Q: How does an antibody grip a surface where positive and negative charges sit side by side? The target is Coenzyme PQQ synthesis protein D (PqqD) from Actinomycetes, and the binder is an antibody Fv, numbered sequentially along each chain.

The target: MTFALSPDVSITDVGDGMVLLDERGGRYFQLNETGALVLRRVLAGVAVDAVVAELRDRHPDAAGRVADDVSGIIDSLCAAEVVVR

The starting binder: VH: EVQLQESGPSLVKPSQTLSLTCSVTGDSITSYLWSWIRKFPGNKLEYMGYINYSGSTEYHPSLKSRISITRDTSKNQYYLQLNSVTTEDTATYYCASYLPFVWGAGTTVTVSS VL: DIVLTQSPATLSVTPGDSVSLSCRASQSVVDDLHWYQQKSHESPRLLIKYASRLASGIPSRFSGSGSGTDFTLSINSVETEDFGMYFCQQFFNILSTFGGGTKLEIK

A model of the two together, with the target as the first chain:
Amino acid sequence: MTFALSPDVSITDVGDGMVLLDERGGRYFQLNETGALVLRRVLAGVAVDAVVAELRDRHPDAAGRVADDVSGIIDSLCAAEVVVR
Amino acid sequence: EVQLQESGPSLVKPSQTLSLTCSVTGDSITSYLWSWIRKFPGNKLEYMGYINYSGSTEYHPSLKSRISITRDTSKNQYYLQLNSVTTEDTATYYCASYLPFVWGAGTTVTVSS
Amino acid sequence: DIVLTQSPATLSVTPGDSVSLSCRASQSVVDDLHWYQQKSHESPRLLIKYASRLASGIPSRFSGSGSGTDFTLSINSVETEDFGMYFCQQFFNILSTFGGGTKLEIK
Repeated sequence: MTFALSPDVSITDVGDGMVLLDERGGRYFQLNETGALVLRRVLAGVAVDAVVAELRDRHPDAAGRVADDVSGIIDSLCAAEVVVR
Repeated sequence: EVQLQESGPSLVKPSQTLSLTCSVTGDSITSYLWSWIRKFPGNKLEYMGYINYSGSTEYHPSLKSRISITRDTSKNQYYLQLNSVTTEDTATYYCASYLPFVWGAGTTVTVSS
Repeated sequence: DIVLTQSPATLSVTPGDSVSLSCRASQSVVDDLHWYQQKSHESPRLLIKYASRLASGIPSRFSGSGSGTDFTLSINSVETEDFGMYFCQQFFNILSTFGGGTKLEIK
């Protein structure tokens, strides 16, 4: 599955996360470090299973929650029309 | 366990195309990101580019006009082509993965008449 | 591009000394900074991943610290097998970059 940033959305790295500006809708979205990582990887074409593996490697303590968290982040970005399939 | 092995010629003439193969075992090349990296005489490392799970590529800006990274998923191999080489392309070439962080043994390529 | 600047370029020490090597990024890479050792005629060996996590099989005398733009690799009580080149690498962007390296040599 391939993901792309919506045409009128811009990204600014802020601290450990990022801010997404939807210029048509006039909305801001803030991503924490984990959300920013997920977005950067999926836009670079990393498979979702590989993103989950990376986050489990980074956060062994949270490994059981990672797959659901990644799925939830992607679903939220798609629902906000920040990311399209 | 993932293992990577480079193969190809050790000597290439200027203006020709350098072609290298990376053979991957222990995992499918349709996972993760697969990279080419080179080390110049003088110990400088340059990240040349990668191919992702969908077959899309991204290249170092200085190489975009001359580089191609491709793959054959049925052989579990990916490839480097570098066109129009000069003596400045003399280096040790590595294939590498990102997560797992694994490097091949490297292959030295000399560009000389 | 994210530029990684390593210092010093060369560090001469006696076995048993403790040392620190620096890597500075031109912009924040958060913790996506990794350290490698490379000895002559070998491929790079991962020492530290994600700024501070010791890679599997690496002796505990190696440690990493830092986040954002300033990172340090520390070797407590250098052993003779530790001499060689040390590189930092960032994967904050998938199109990655490396530092220029620090040569650790015997005094």

A: It has to complement one charge without clashing with the next. The target's helices present Arg40, Arg41 and Arg58 among Glu33, Glu54 and Asp57, next to a small, uncharged stretch from Ala44 to Ala47. The light chain mostly faces the charges, and the heavy chain reaches the uncharged stretch. All structures and binding outcomes here come from computer prediction, with nothing measured experimentally.

Q: Heavy-chain Leu33 rests on the target's Val46, while light-chain Tyr50 hydrogen-bonds to its Asp57 and lies against Asp57 and Arg58. What does heavy-chain L33V/light-chain Y50D do to binding?

A: It severely impairs predicted binding, and no reliable complex emerges. Trading a ring for a carboxylate near the target's Asp57 is a plausible cause, but the two mutations cannot be separated. The starting design remains the parent, the best so far.

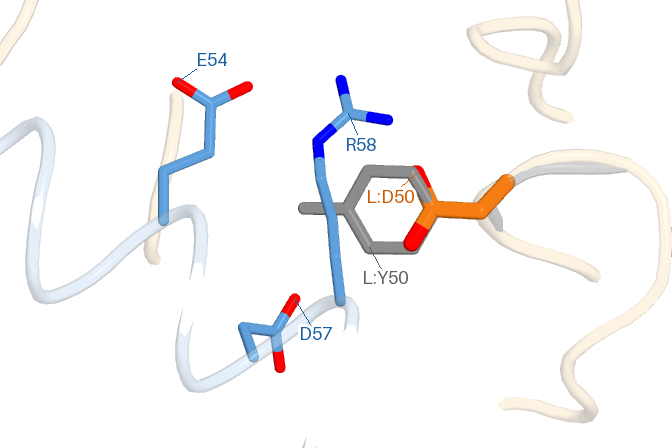
Light-chain Y50D is laid onto the earlier pose by target Glu54, Asp57 and Arg58, with the old side chain gray, the new one orange and the target blue. Each close-up shows one of several predicted models, with close polar atoms joined by dashes; the discussion ignores those that don't recur across predictions.

Q: Light-chain Arg53, in CDR-L2, hydrogen-bonds to the backbone of target Asp57 and Arg58 and leans on Arg58. What would you expect from R53I?

A: Stronger binding, probably, and this variant becomes the parent. Isoleucine only grazes those two residues. Removing a positive charge beside the target's Arg58 may be worth more than the hydrogen bonds.

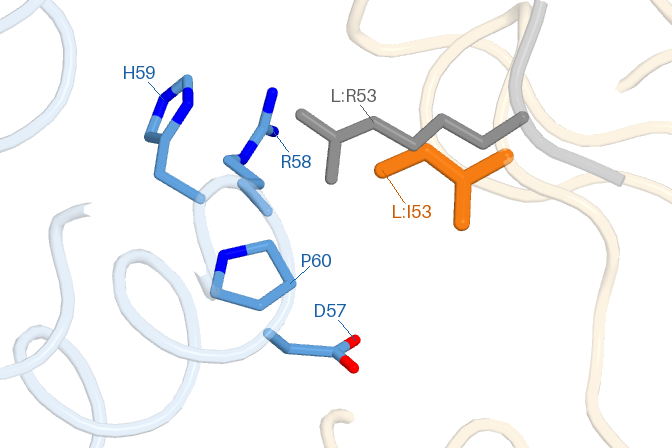
Light-chain R53I is shown with target Asp57, Arg58, His59 and Pro60.

Q: Heavy-chain Leu99, in CDR-H3, sits against target Glu54. What's the verdict on L99A?

A: Unfavorable: weaker predicted binding, so the parent stays. Alanine still reaches Glu54, but light-chain Val30 loses target Glu33. In this parent, the smaller side chain may let the binder shift.

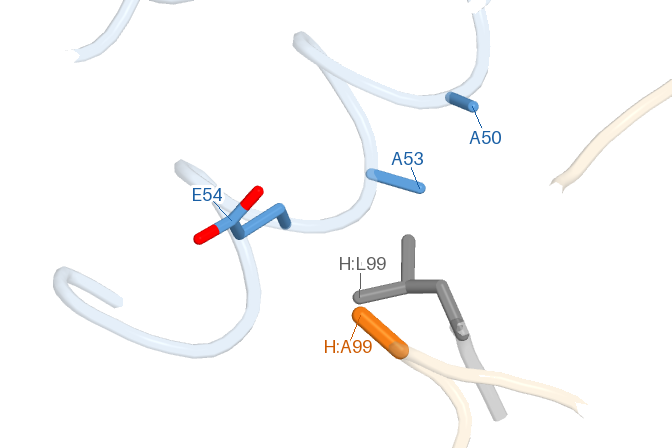
Heavy-chain L99A is shown with target Ala50, Ala53 and Glu54.

Q: Heavy-chain Ser56, in CDR-H2, has no lasting contact with the target. Does S56G make the binder less effective?

A: No, it is predicted to be about equally effective, and the parent is kept. Glycine makes no steady contact either, so this side chain seems to matter little.

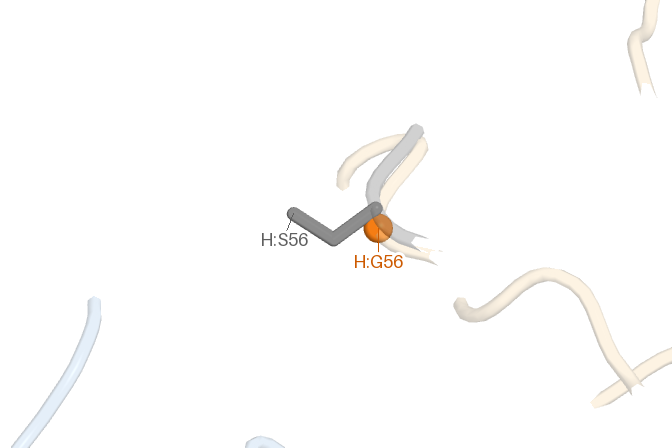
Heavy-chain S56G is shown with the old binder laid onto the new pose and no target residue near enough to draw.

Q: Light-chain Asp31, in CDR-L1, forms a salt bridge with target Arg58 but lies near the like-charged Glu33. Does the D31Y variant bind more or less avidly than the parent?

A: Less avidly in the model, so it is dropped. Tyrosine merely brushes Glu33, and the salt bridge is gone. That attraction apparently outweighs the repulsion.

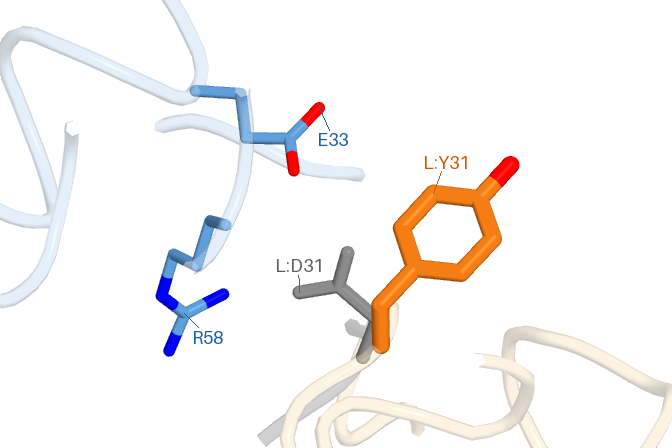
Light-chain D31Y is shown with target Glu33 and Arg58.

Q: Heavy-chain Tyr32 touches target Ala50, and heavy-chain Tyr98 hydrogen-bonds to target Arg41 and Glu54, also resting on the latter. Explain what Y32V/Y98V does.

A: It leaves predicted binding about the same, and the parent stands. Neither valine holds a contact with the target. The tyrosines' interactions may be worth little overall, perhaps because water serves those charged groups equally well.

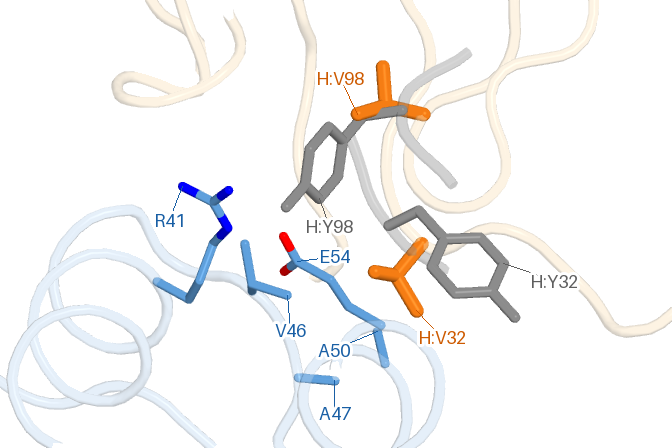
Heavy-chain Y32V/Y98V is shown with target Arg41, Val46, Ala47, Ala50 and Glu54.

Q: Light-chain Tyr50, in CDR-L2, still bonds to target Asp57 and lies along Arg58. What would you expect from Y50T alone?

A: Expect far weaker binding, with no dependable pose and no change of parent. Threonine has a hydroxyl, but is presumably too short to place it where tyrosine does or to cover Arg58.

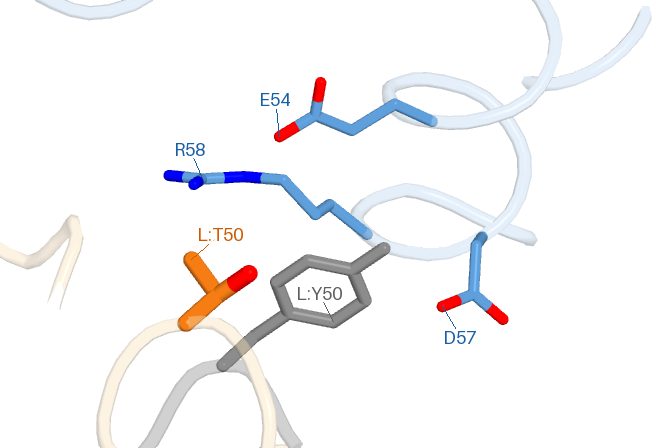
Light-chain Y50T is shown with target Glu54, Asp57 and Arg58.

Q: And the verdict on light-chain Y50F, which keeps the ring that meets target Asp57 and Arg58 but removes the hydroxyl?

A: Strongly unfavorable: predicted binding is much weaker, and the variant is discarded. Again the complex cannot be placed with confidence. Since only an oxygen is missing, the hydrogen bond to Asp57 is probably important.

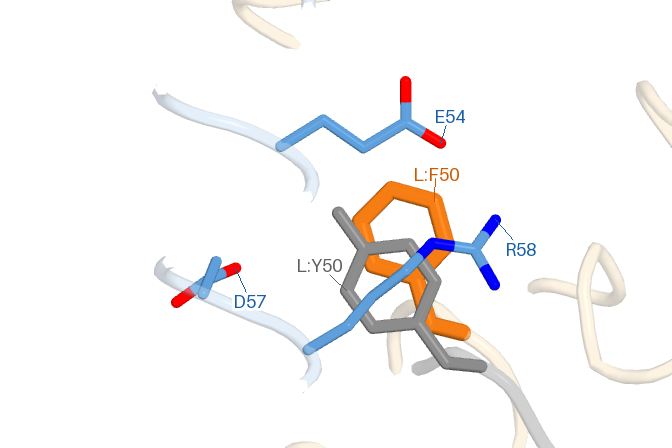
Light-chain Y50F is shown with target Glu54, Asp57 and Arg58.

Q: Does light-chain Y50W, putting a larger ring with its own hydrogen-bond donor against those same residues, make the binder less effective?

A: Yes, far less effective by prediction, so tyrosine stays. No convincing pose appears. Tryptophan's donor points in a different direction, and its bulk may not fit.

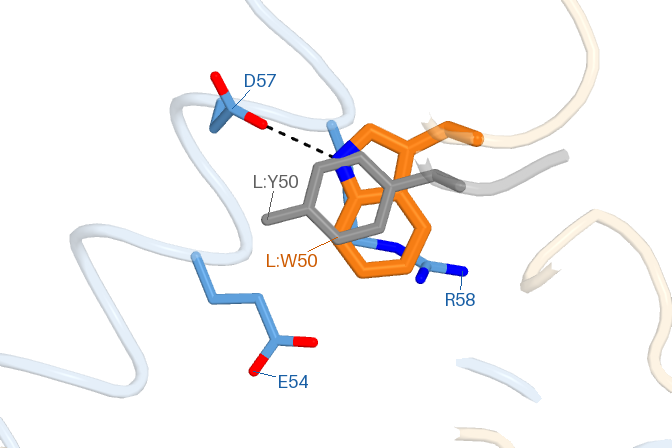
Light-chain Y50W is shown with target Glu54, Asp57 and Arg58.

Q: Heavy-chain Tyr53, in CDR-H2, hydrogen-bonds to the backbone of target Met1 and covers Val46 and Ala47. Does Y53M bind more or less avidly?

A: About as avidly, in the model, and the parent is unchanged. Methionine retains only the Val46 contact, suggesting that the ring and its bond to the target's terminus are dispensable.

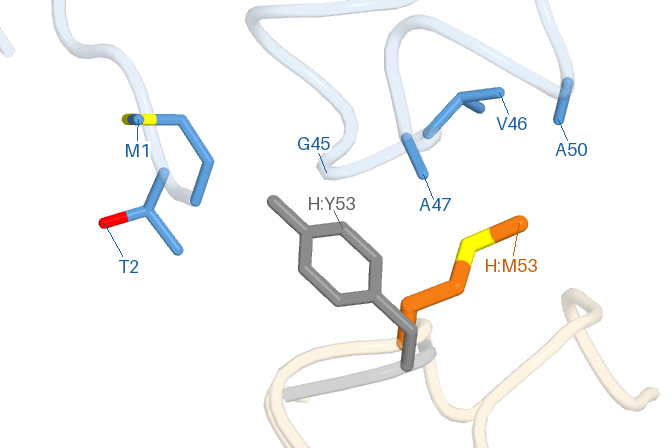
Heavy-chain Y53M is shown with target Met1, Thr2, Gly45, Val46, Ala47 and Ala50.

Q: Heavy-chain Phe101, in CDR-H3, makes no steady target contact. What does F101L do?

A: It enhances predicted binding and is carried forward. Leucine also stays off the target, and light-chain Phe91 loses a backbone hydrogen bond to target Arg41. The contacts do not explain the gain; an effect on loop shape is possible.

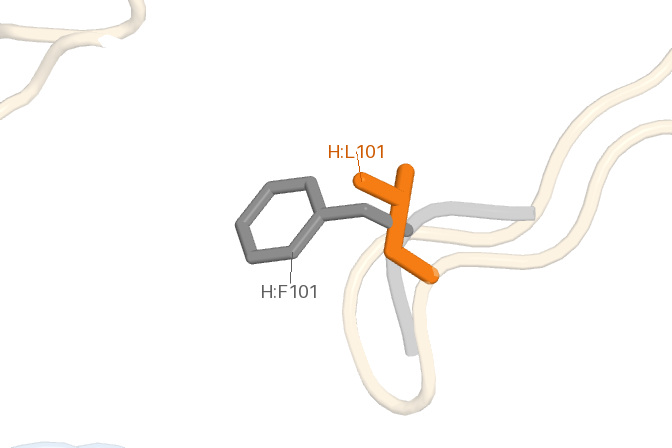
Heavy-chain F101L is shown with no target residue near enough to draw.

Q: Heavy-chain Tyr53 now bonds to target Met1 and covers Gly45 through Ala47. Light-chain Tyr50 lies on target Glu54, Asp57 and Arg58, bonding to Asp57. What would you expect from heavy-chain Y53R/light-chain Y50I?

A: Much weaker binding is likely, and the parent holds. The arginine bonds to the backbone of target Met1 and Gly45, while the isoleucine touches only Arg58. Other contacts rearrange, and light-chain Asp32 loses its salt bridge with target Arg40. Earlier variants make the loss of light-chain Tyr50 the main suspect, though it is not isolated here.

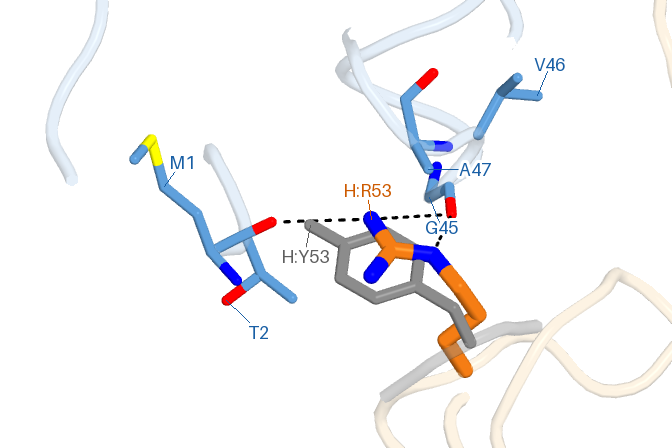
Heavy-chain Y53R is shown with target Met1, Thr2, Gly45, Val46 and Ala47.

Q: In the current parent, neither heavy-chain Tyr32 in CDR-H1 nor heavy-chain Pro100 in CDR-H3 steadily touches the target. What's the verdict on Y32D/P100S?

A: Favorable: stronger predicted binding, and a new parent. Neither new residue contacts the target, but heavy-chain Asn52 and Tyr53 gain hydrogen bonds to the backbone of target Ala44 and Gly45, respectively, and heavy-chain Tyr98 settles against target Glu54. The loops may seat better, although neither mutation can be credited alone.

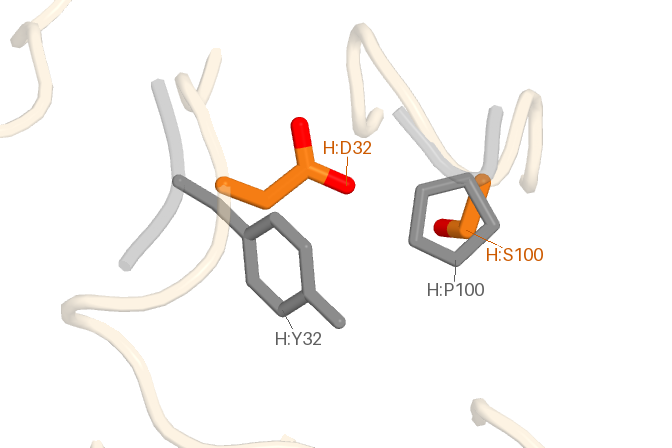
Heavy-chain Y32D/P100S is shown with no target residue near enough to draw.

Q: Light-chain Phe92, in CDR-L3, lies against target Asp13 and Arg40 and makes backbone hydrogen bonds with Arg40 and Arg41. Does F92D make the binder less effective?

A: Yes, much less effective in the prediction, so it is not kept. Aspartate gains a salt bridge with Arg40, but loses the ring's packing and the backbone bond to that residue. The heavy-chain bonds to target Ala44 and Gly45 also disappear. A charge pair seems a poor substitute for a broad ring here, especially with the target's acidic Asp13 nearby.

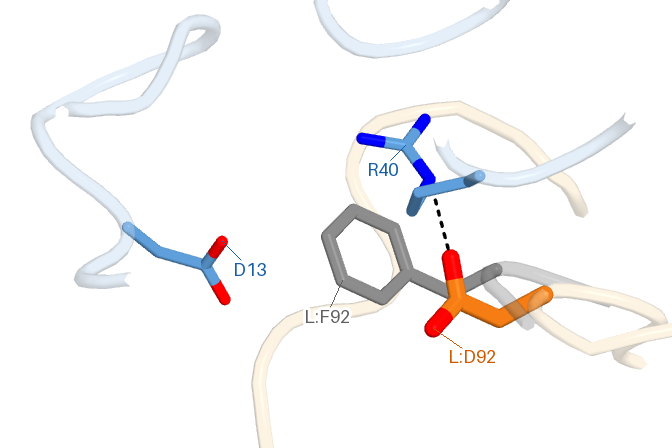
Light-chain F92D is shown with target Asp13 and Arg40.

Q: Light-chain Tyr50 continues to span target Glu54, Asp57 and Arg58 and bond to Asp57. Does Y50V bind more or less avidly than this parent?

A: Far less avidly, by prediction, and the parent remains. Valine reaches only Arg58, and heavy-chain Tyr98 and Leu99 lose contacts with target Glu54 and Ala53, respectively. This suggests the tyrosine helps position both chains.

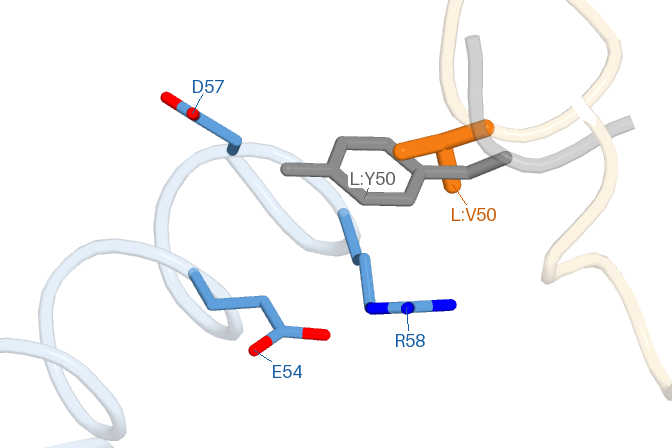
Light-chain Y50V is shown with target Glu54, Asp57 and Arg58.

Q: Light-chain Asn93 just skims target Arg40 and Ala44, and light-chain Tyr50 has those same contacts with Glu54, Asp57 and Arg58. Explain what Y50Q/N93W does.

A: It badly impairs predicted binding, yields no trustworthy pose and is set aside. Glutamine can donate a hydrogen bond but lacks a ring, which could account for the result. The tryptophan's own effect is unknown.

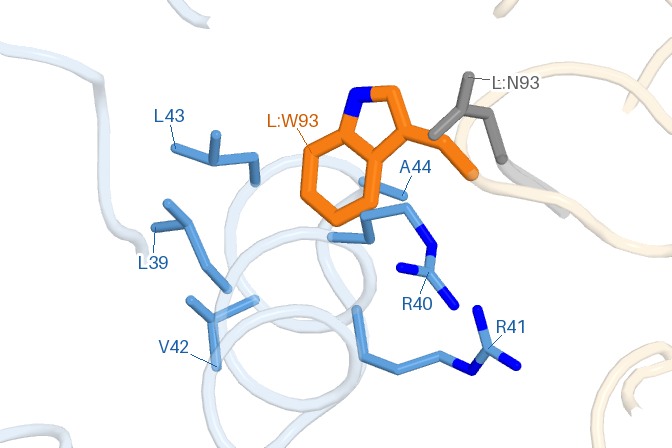
Light-chain N93W is laid onto the earlier pose, with target Leu39 through Ala44 drawn.

Q: Heavy-chain Tyr53 covers target Val46, Ala47 and Ala50, with a backbone bond to Gly45. Heavy-chain Leu99 meets target Ala50, Ala53 and Glu54. What would you expect from Y53A/L99A?

A: Probably stronger binding, and the pair joins the parent. Ala53 on the heavy chain only brushes target Gly45 and Ala47, heavy-chain Ala99 grazes target Ala50, and heavy-chain Tyr98 gains contact with target Val46. Less bulk may allow a better fit. L99A alone was unfavorable in an earlier parent, so its effect may depend on context, or Y53A may outweigh it.

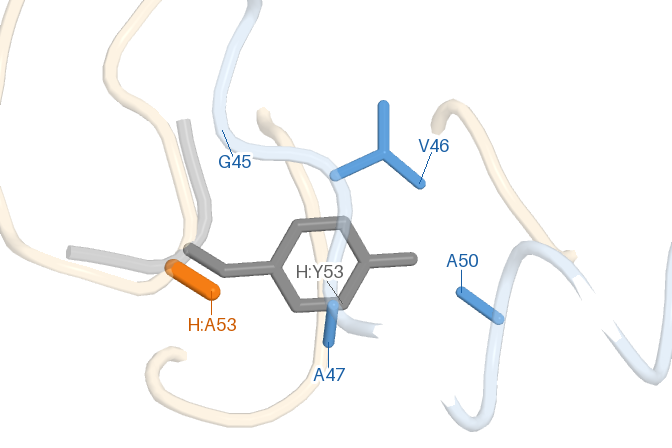
Heavy-chain Y53A is shown with target Gly45, Val46, Ala47 and Ala50.

Q: The heavy chain has its own Tyr50, in CDR-H2, lightly touching target Ala44. What's the verdict on heavy-chain Y50K?

A: Unfavorable: weaker modelled binding, and the parent stays. Lysine bonds to the Ala44 backbone, but heavy-chain Asn52 loses its bond there. Light-chain Asp31 regains a salt bridge with target Arg58, while light-chain Val30 and Phe92 lose a contact with target Glu33 and a backbone bond to Arg40, respectively. The lysine seems to displace more than it adds.

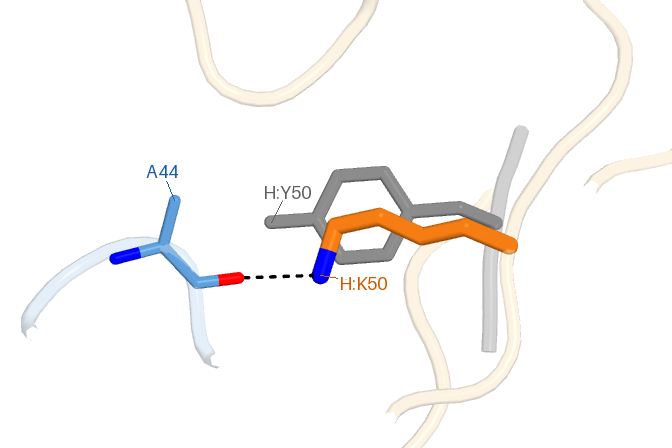
Heavy-chain Y50K is shown with target Ala44.

Q: Which design comes out best?

A: The one carrying heavy-chain Y32D/Y53A/L99A/P100S/F101L and light-chain R53I. It is predicted to bind far better than the start, with a confidently modelled interface.

Its sequences: VH: EVQLQESGPSLVKPSQTLSLTCSVTGDSITSDLWSWIRKFPGNKLEYMGYINASGSTEYHPSLKSRISITRDTSKNQYYLQLNSVTTEDTATYYCASYASLVWGAGTTVTVSS VL: DIVLTQSPATLSVTPGDSVSLSCRASQSVVDDLHWYQQKSHESPRLLIKYASILASGIPSRFSGSGSGTDFTLSINSVETEDFGMYFCQQFFNILSTFGGGTKLEIK

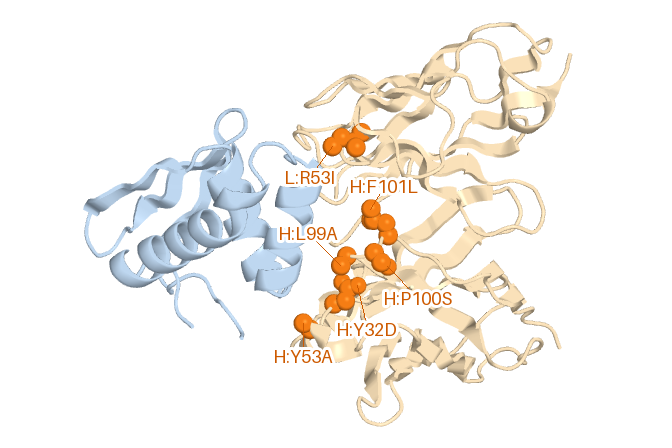
The whole final complex shows the target pale blue, the binder pale orange and the side chains that differ from the start as orange spheres.

Q: So what does this target want from a binder?

A: The predictions favor an interface carried by the light chain. Light-chain position 50 needs tyrosine against target Glu54, Asp57 and Arg58. Every variant replacing it fares far worse, implicating both ring and hydroxyl, although the final model does not retain the Asp57 hydrogen bond. Light-chain position 92 prefers phenylalanine to aspartate over target Asp13 and Arg40, and position 31 prefers aspartate to tyrosine. Light-chain Asp32 pairs with target Arg40, Arg41 and Arg58, and light-chain Lys49 with target Asp57, though neither is tested by mutation.

On the heavy chain, Asn52 bonds to the target's Ala44 backbone and Tyr98 reaches its Arg41, Val46 and Glu54, although an earlier variant tolerates losing that tyrosine. The predictions favor alanines together at heavy-chain positions 53 and 99, and reward some loop mutations that never touch the target. They disfavor arginine at light-chain position 53, lysine at heavy-chain position 50, and giving up a well-placed ring for a new salt bridge.